Side-chain changes in a nanobody directed at a bacterial TRAM domain

The target is a bacterial TRAM domain-containing protein with the sequence: MSSNSRPTFTTAQVTLTNQDEWYPLPDIKVGEGCEVVIKSKTGNTGEINVAHDDDDSKNGPFILDNPGDSLSLRIKNTTQIVVSSSVAGQVVEIITEK

The binder is a nanobody (VHH) with the starting sequence: QLQLQESGPGLVKPSETLSLTCTVSNMSVNPYKTAWGWIRQPPGKGLEWIGHINYKGTTYYNPSLENRVTISVDTSKNQFSLKLSSVTAADTAVYYCARGGSWEISPNHRGQGTLVTVSS

Residues are numbered sequentially along each chain, without an antibody numbering scheme. Every structure and outcome described here is a computational prediction, and none comes from an experiment.

The site consists largely of two acidic loops on the target. One runs from N18 to P24 and includes D20, E21 and the aromatic W22, while the other carries four consecutive aspartates, D53 to D56, followed by S57 and K58. The strand residues A51, H52 and V82 and the helical T79 complete the surface.

The starting nanobody meets this site mainly through CDR1. Its M27 lies against target D20 and E21, the backbone of S28 hydrogen-bonds to E21, and P31 rests on the same glutamate. Binder Y32 contacts target P24, D53 and V82, while binder K33 lies along W22, A51 and V82 and bonds to the backbone of D55. In CDR2, Y55 bonds to the backbone of target D53, and K56 forms a salt bridge with target D54. R99 in CDR3 bonds to the backbone of target D20, and the framework residue Q1 touches target Q19. Each mutant is made from, and compared with, the working design, meaning the best sequence up to that point.

Y32F in CDR1, when compared with the starting design, produces looser predicted binding. The tyrosine sits against target P24, D53 and V82, whereas the phenylalanine mutant cannot be placed on the target with confidence. Only the hydroxyl is removed, which suggests that a polar tip is useful beside the charged D53 and that a bare ring is not enough. The tyrosine stays.

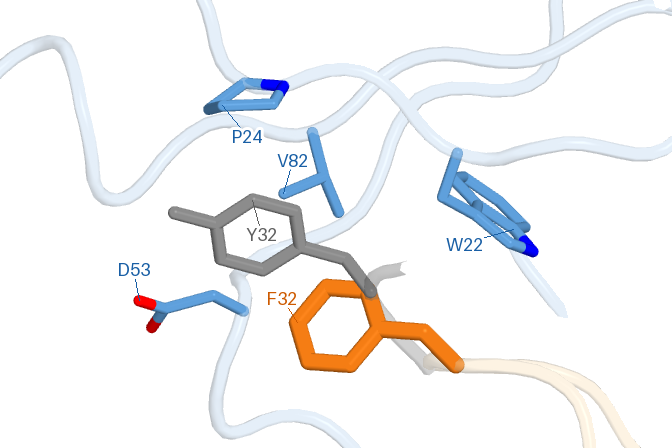
Y32F near target W22, P24, D53 and V82, with the old side chain in gray, the new one in orange and target residues in blue. Only one of the repeated predictions is pictured each time, with dashes for its possible hydrogen bonds; the discussion ignores those that don't recur across predictions.

In the event of Y55R in CDR2, affinity for the target is expected to decrease. The tyrosine hydrogen-bonds to the backbone of target D53, and with arginine no dependable arrangement of the complex emerges. A positive charge might seem suited to a run of aspartates, but it apparently cannot substitute here for a rigid ring that holds a hydroxyl in position. The change is dropped.

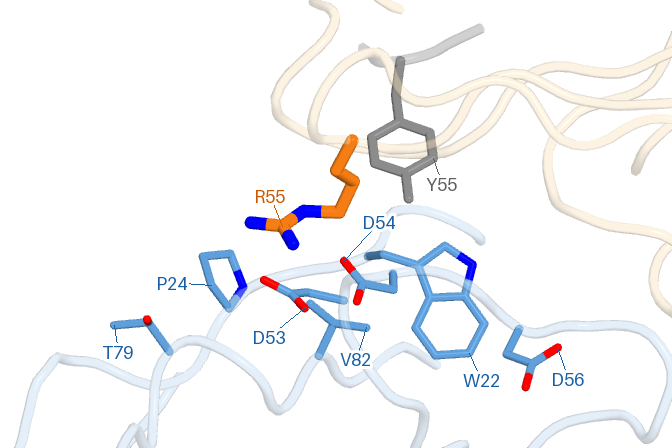
Y55R with the surrounding target residues, including W22, D53, D54 and D56.

The model indicates that Y32R strengthens the interface with the target. Arginine keeps the tyrosine's contacts with target P24, D53 and V82, and adds packing on W22, a salt bridge to D53 and a hydrogen bond to the backbone of T79. Its own backbone also pairs with that of W22. Elsewhere, binder K33 gains a bond to the backbone of target H52, binder W103 bonds to target D56, and binder E104 forms a salt bridge with target K58. Arginine probably suits this mixed patch because its aliphatic stem covers nonpolar surface while its charged end meets the aspartate. Y32R enters the working design.

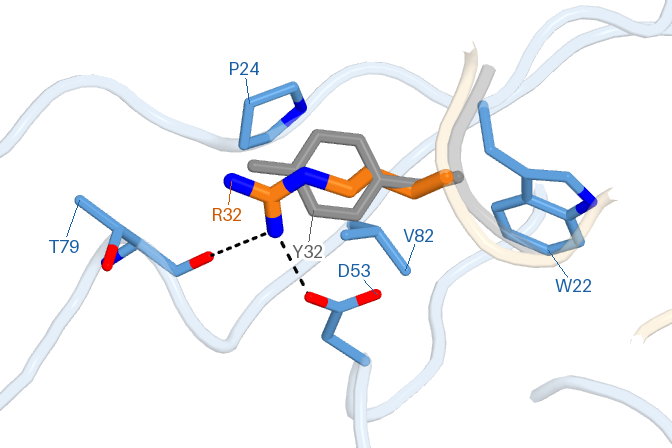
Y32R among target W22, P24, D53, T79 and V82.

Should S102G be adopted in CDR3, the target is predicted to be held far more weakly. The serine only grazes target D56, yet the glycine mutant has no reliable bound position. So slight a contact does not explain so large a loss. One possibility is that glycine, with its greater backbone freedom, unsettles the shape of CDR3. The serine is retained.

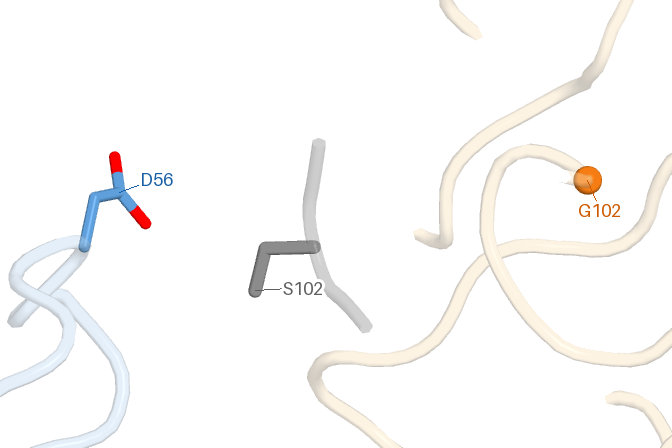
S102G beside target D56, with the mutant laid onto the pose of the earlier design.

For the K33L mutant, the computed binding affinity declines sharply. This CDR1 lysine lays its hydrocarbon chain along target W22, A51 and V82 and hydrogen-bonds to the backbones of H52 and D55. With leucine, the placement of the nanobody becomes uncertain. Leucine offers nonpolar surface, but it is shorter, branched and unable to donate side-chain hydrogen bonds, so the position seems to need the reach and amino group of lysine. K33 remains.

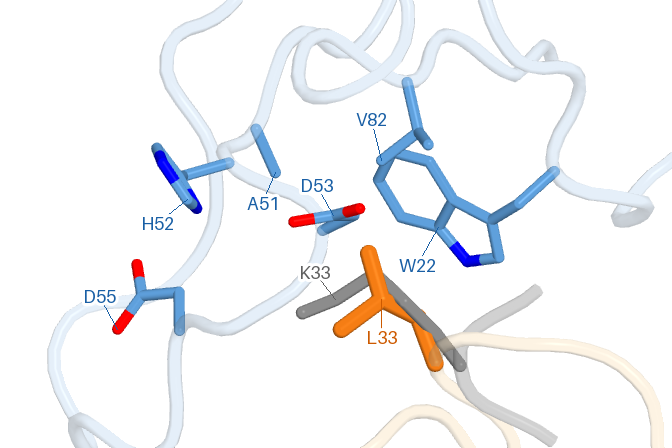
K33L with target W22, A51, H52, D53, D55 and V82.

S102Y, set against the working design, produces looser binding in the model. Where serine brushes target D56, tyrosine skims W22, A51, D55, S57, G60 and P61 without settling firmly on any. Binder K33 gains a bond to the backbone of target D53, but the backbone pairing of binder R32 with target W22 is lost, as is the bond from binder W103 to target D56. The large ring appears to disturb its neighbors for little return, and it is not kept.

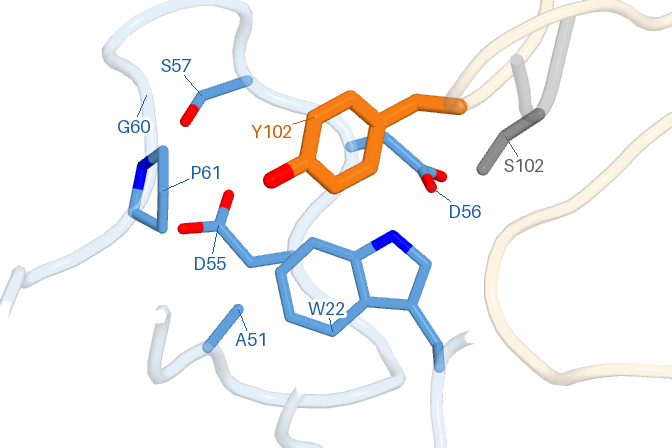
S102Y with target W22, A51, D55, D56, S57, G60 and P61.

With M27H in CDR1, affinity for the target is predicted to decrease. Methionine rests on target D20 and E21, whereas histidine keeps the E21 contact and exchanges packing on D20 for a hydrogen bond to its backbone. Binder W103 gains contact with target K58 but loses its bond to D56, and binder R32 no longer pairs with the backbone of target W22. The new bond seems insufficient to offset what is lost when a rigid ring replaces a flexible chain. Methionine stays.

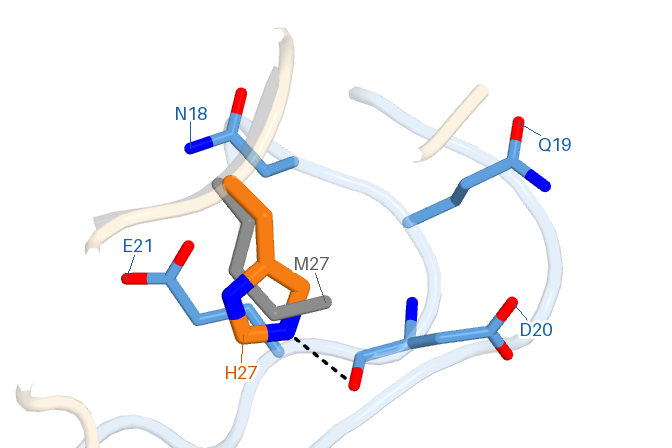
M27H alongside target N18, Q19, D20 and E21.

According to the model, S28A greatly weakens the interface. This CDR1 serine bonds to target E21 through its backbone, which alanine could do in principle, yet the mutant yields no trustworthy complex. The direct contact therefore leaves the result unexplained. The serine hydroxyl may help CDR1 adopt the shape that presents its backbone to the glutamate. The change is rejected.

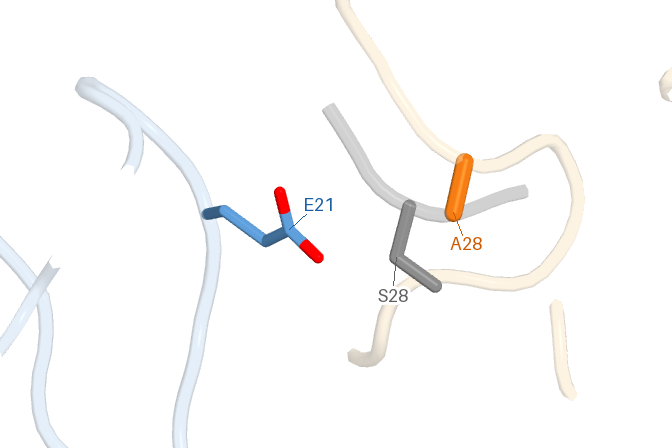
S28A next to target E21.

Should P31S be adopted in CDR1, the target is expected to be held more tightly. Serine preserves the proline's contact with target E21 and adds a hydrogen bond to the backbone of W22, which a proline side chain cannot make. Binder W103 also comes to rest on target K58. Against this, binder R32 loses its bond to target T79, binder W103 its bond to D56, and binder E104 its salt bridge with K58. The net gain suggests that anchoring CDR1 on W22, perhaps helped by release of the proline's backbone constraint, matters more than those outlying interactions. P31S joins Y32R in the working design.

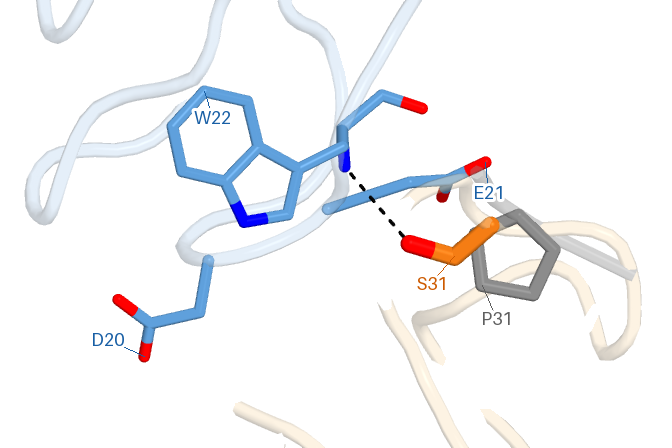
P31S with target D20, E21 and W22.

For the S31F mutant, predicted affinity declines steeply. The serine touches target E21 and bonds to the backbone of W22, while phenylalanine leaves the nanobody without a convincing docked position. The ring cannot supply that hydrogen bond and is probably too large for a position so close to the target's main chain. S31 is kept.

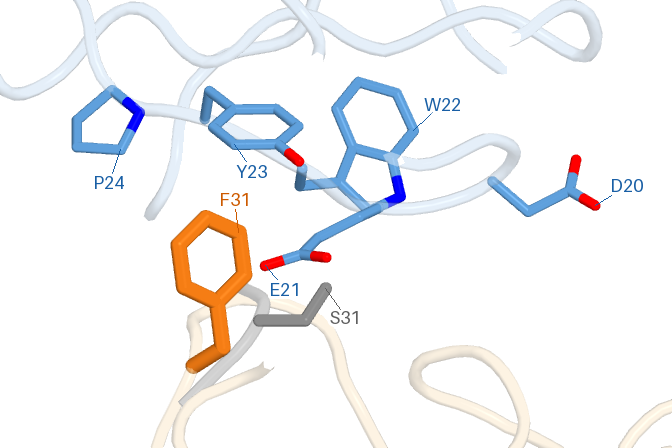
S31F beside the target segment from D20 to P24.

N26R in CDR1, when compared with the working design, produces roughly equivalent modelled binding. Asparagine makes only glancing contact with target N18, and arginine does the same. The added charge finds no acidic partner, which may be why it brings no benefit even against so acidic a site. The working design is unchanged.

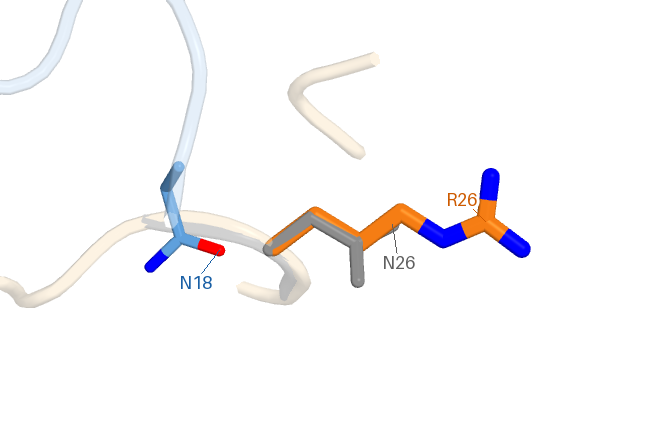
N26R near target N18.

In the event of S28K, computed affinity for the target decreases. Lysine retains the backbone hydrogen bond to target E21 and adds packing against that residue, so the contacts alone do not account for the loss. No salt bridge forms despite the opposite charges. Taken with the alanine result, this points to a role for the small polar serine in shaping the loop, and S28 stays.

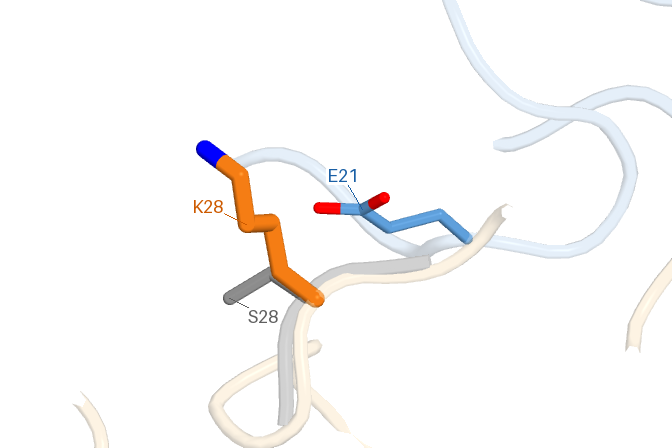
S28K beside target E21.

The model suggests that N26H leaves the interface essentially intact. Histidine, like asparagine and arginine, barely reaches target N18. Similar results from such different side chains imply that position 26 lies at the rim of the interface and contributes little. The asparagine is left in place.

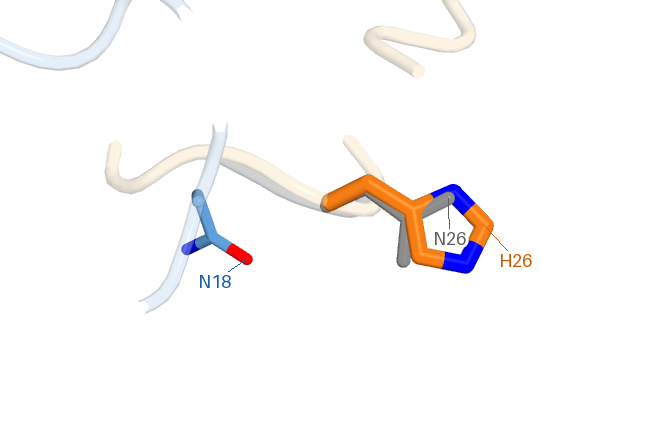
N26H near target N18.

Should W103N be adopted in CDR3, the prediction is that the target will be held more tightly. In the working design the tryptophan lies against target S57 and K58, whereas asparagine rests on D56 instead. No new hydrogen bond or salt bridge appears, so the contacts offer only a partial explanation. A compact polar side chain may fit this charged loop better than a bulky indole does. W103N is carried forward with P31S and Y32R.

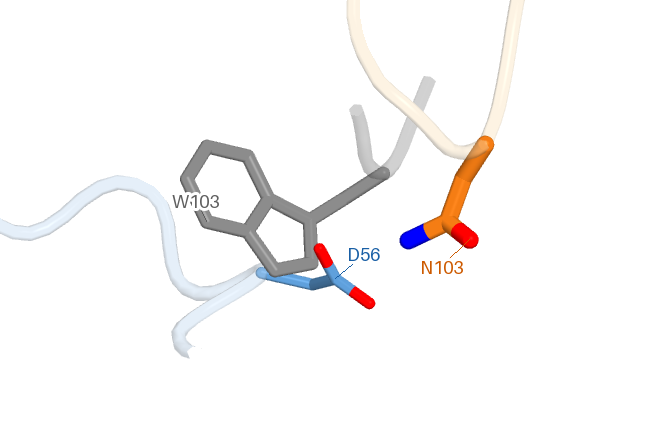
W103N at target D56, with the old binder laid onto the new pose.

For the S28K mutant of this updated working design, the predicted affinity declines. As before, lysine keeps the backbone bond to target E21 and lies against that glutamate, but here binder N103 also loses its contact with target D56. The same outcome in two backgrounds suggests that the preference for serine is local to CDR1 and does not depend on the residue at 103. The change is set aside.

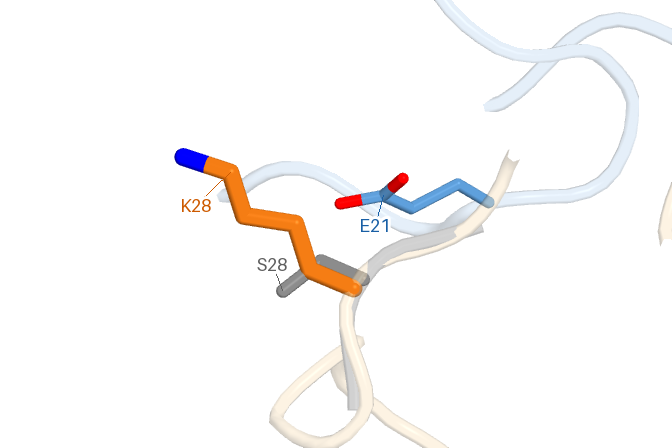
S28K in the N103 background, beside target E21.

M27W, relative to the working design, produces looser computed binding. Tryptophan covers target D20 and E21 as methionine does, but contacts shift further along CDR1. Binder S31 gains a bond to target E21, R32 a bond to the backbone of target T79, and K33 contact with target D53. Meanwhile R32 loses both its packing and its backbone pairing with target W22, and K33 leaves target A51. The indole seems to displace the loop from a more favorable seat on W22, and methionine is retained.

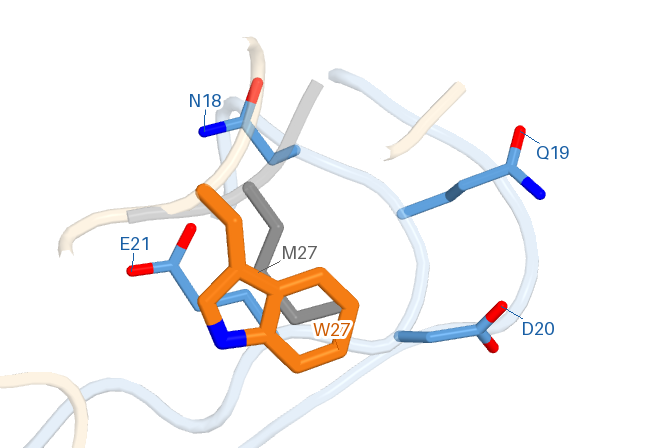
M27W alongside target N18, Q19, D20 and E21.

With M27G, affinity for the target is expected to fall by a large margin. The methionine's packing on target D20 and E21 gives way to faint contact with N18 and E21, and binder N103 comes away from target D56. Glycine removes the side chain and probably loosens the loop as well. Together with the histidine and tryptophan results, this suggests that position 27 needs to be filled, preferably by a flexible chain. M27 stays.

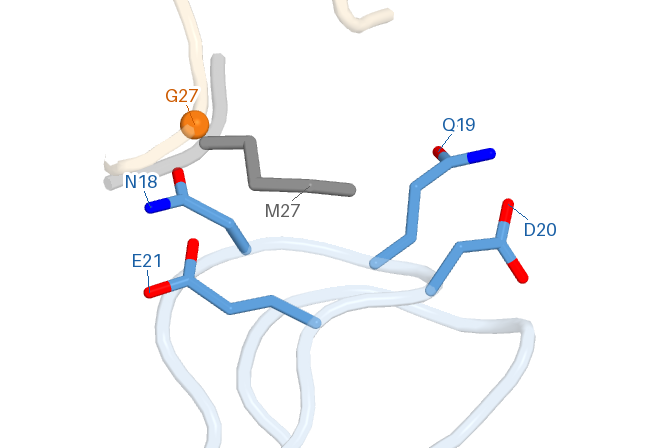
M27G alongside target N18, Q19, D20 and E21.

In the model, S102N leaves the interface about as strong as before. Asparagine turns the serine's marginal contact with target D56 into a hydrogen bond, but the neighboring binder N103 stops packing on that aspartate. The gain and loss plausibly cancel. Position 102 thus appears to accept a modest polar side chain more readily than glycine or tyrosine. The change is not carried forward.

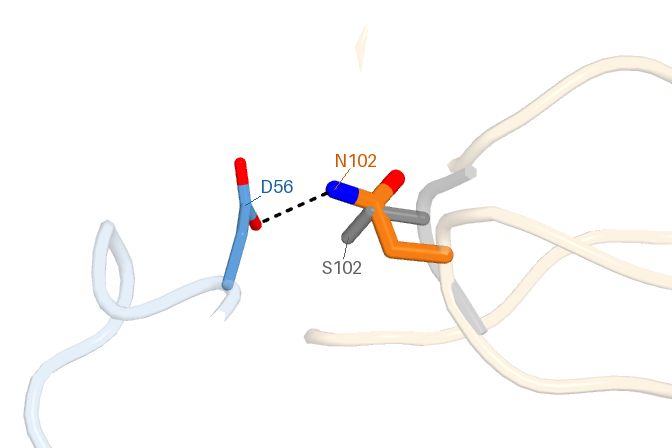
S102N beside target D56.

The best design in the series combines P31S, Y32R and W103N. It has a confidently modelled interface and is predicted to bind far better than the starting nanobody.

Its sequence is: QLQLQESGPGLVKPSETLSLTCTVSNMSVNSRKTAWGWIRQPPGKGLEWIGHINYKGTTYYNPSLENRVTISVDTSKNQFSLKLSSVTAADTAVYYCARGGSNEISPNHRGQGTLVTVSS

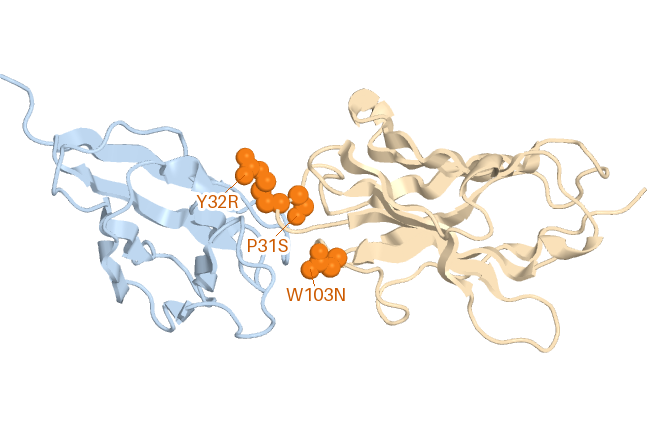
The whole final complex, with the target in pale blue, the binder in pale orange and the side chains that differ from the start as orange spheres.

The predictions favor a binder whose CDR1 lies closely along target D20, E21 and W22 and reaches across to the aspartate loop. At its center are two long basic residues, with arginine at 32 covering target W22, P24 and V82 and pairing with D53, and lysine at 33 crossing W22, A51 and V82 to bond with the backbones of H52 and D55. The preferred support is a flexible methionine at 27, a serine at 28 whose backbone meets target E21, and a serine at 31 that bonds to the backbone of target W22. In CDR2, tyrosine at 55 is favored over arginine, and in the best design it both packs on and hydrogen-bonds to target D53. CDR3 does best with small polar residues near target D56, namely serine or asparagine at 102 and asparagine at 103. Binder Q1, K56 and R99 also make contacts but are not varied, and position 26 is indifferent to the changes tried.

The same predictions argue against rings at 27, 31, 102 and 103, glycine at 27 or 102, alanine or lysine at 28, and purely nonpolar side chains at 32 or 33. They also disfavor changes that cost R32 its backbone pairing with target W22, even when new contacts appear elsewhere. Although the site is acidic, added positive charge is not predicted to help at 26, 28 or 55. It is favored at 32, where the side chain can both pack on the target and reach a carboxylate.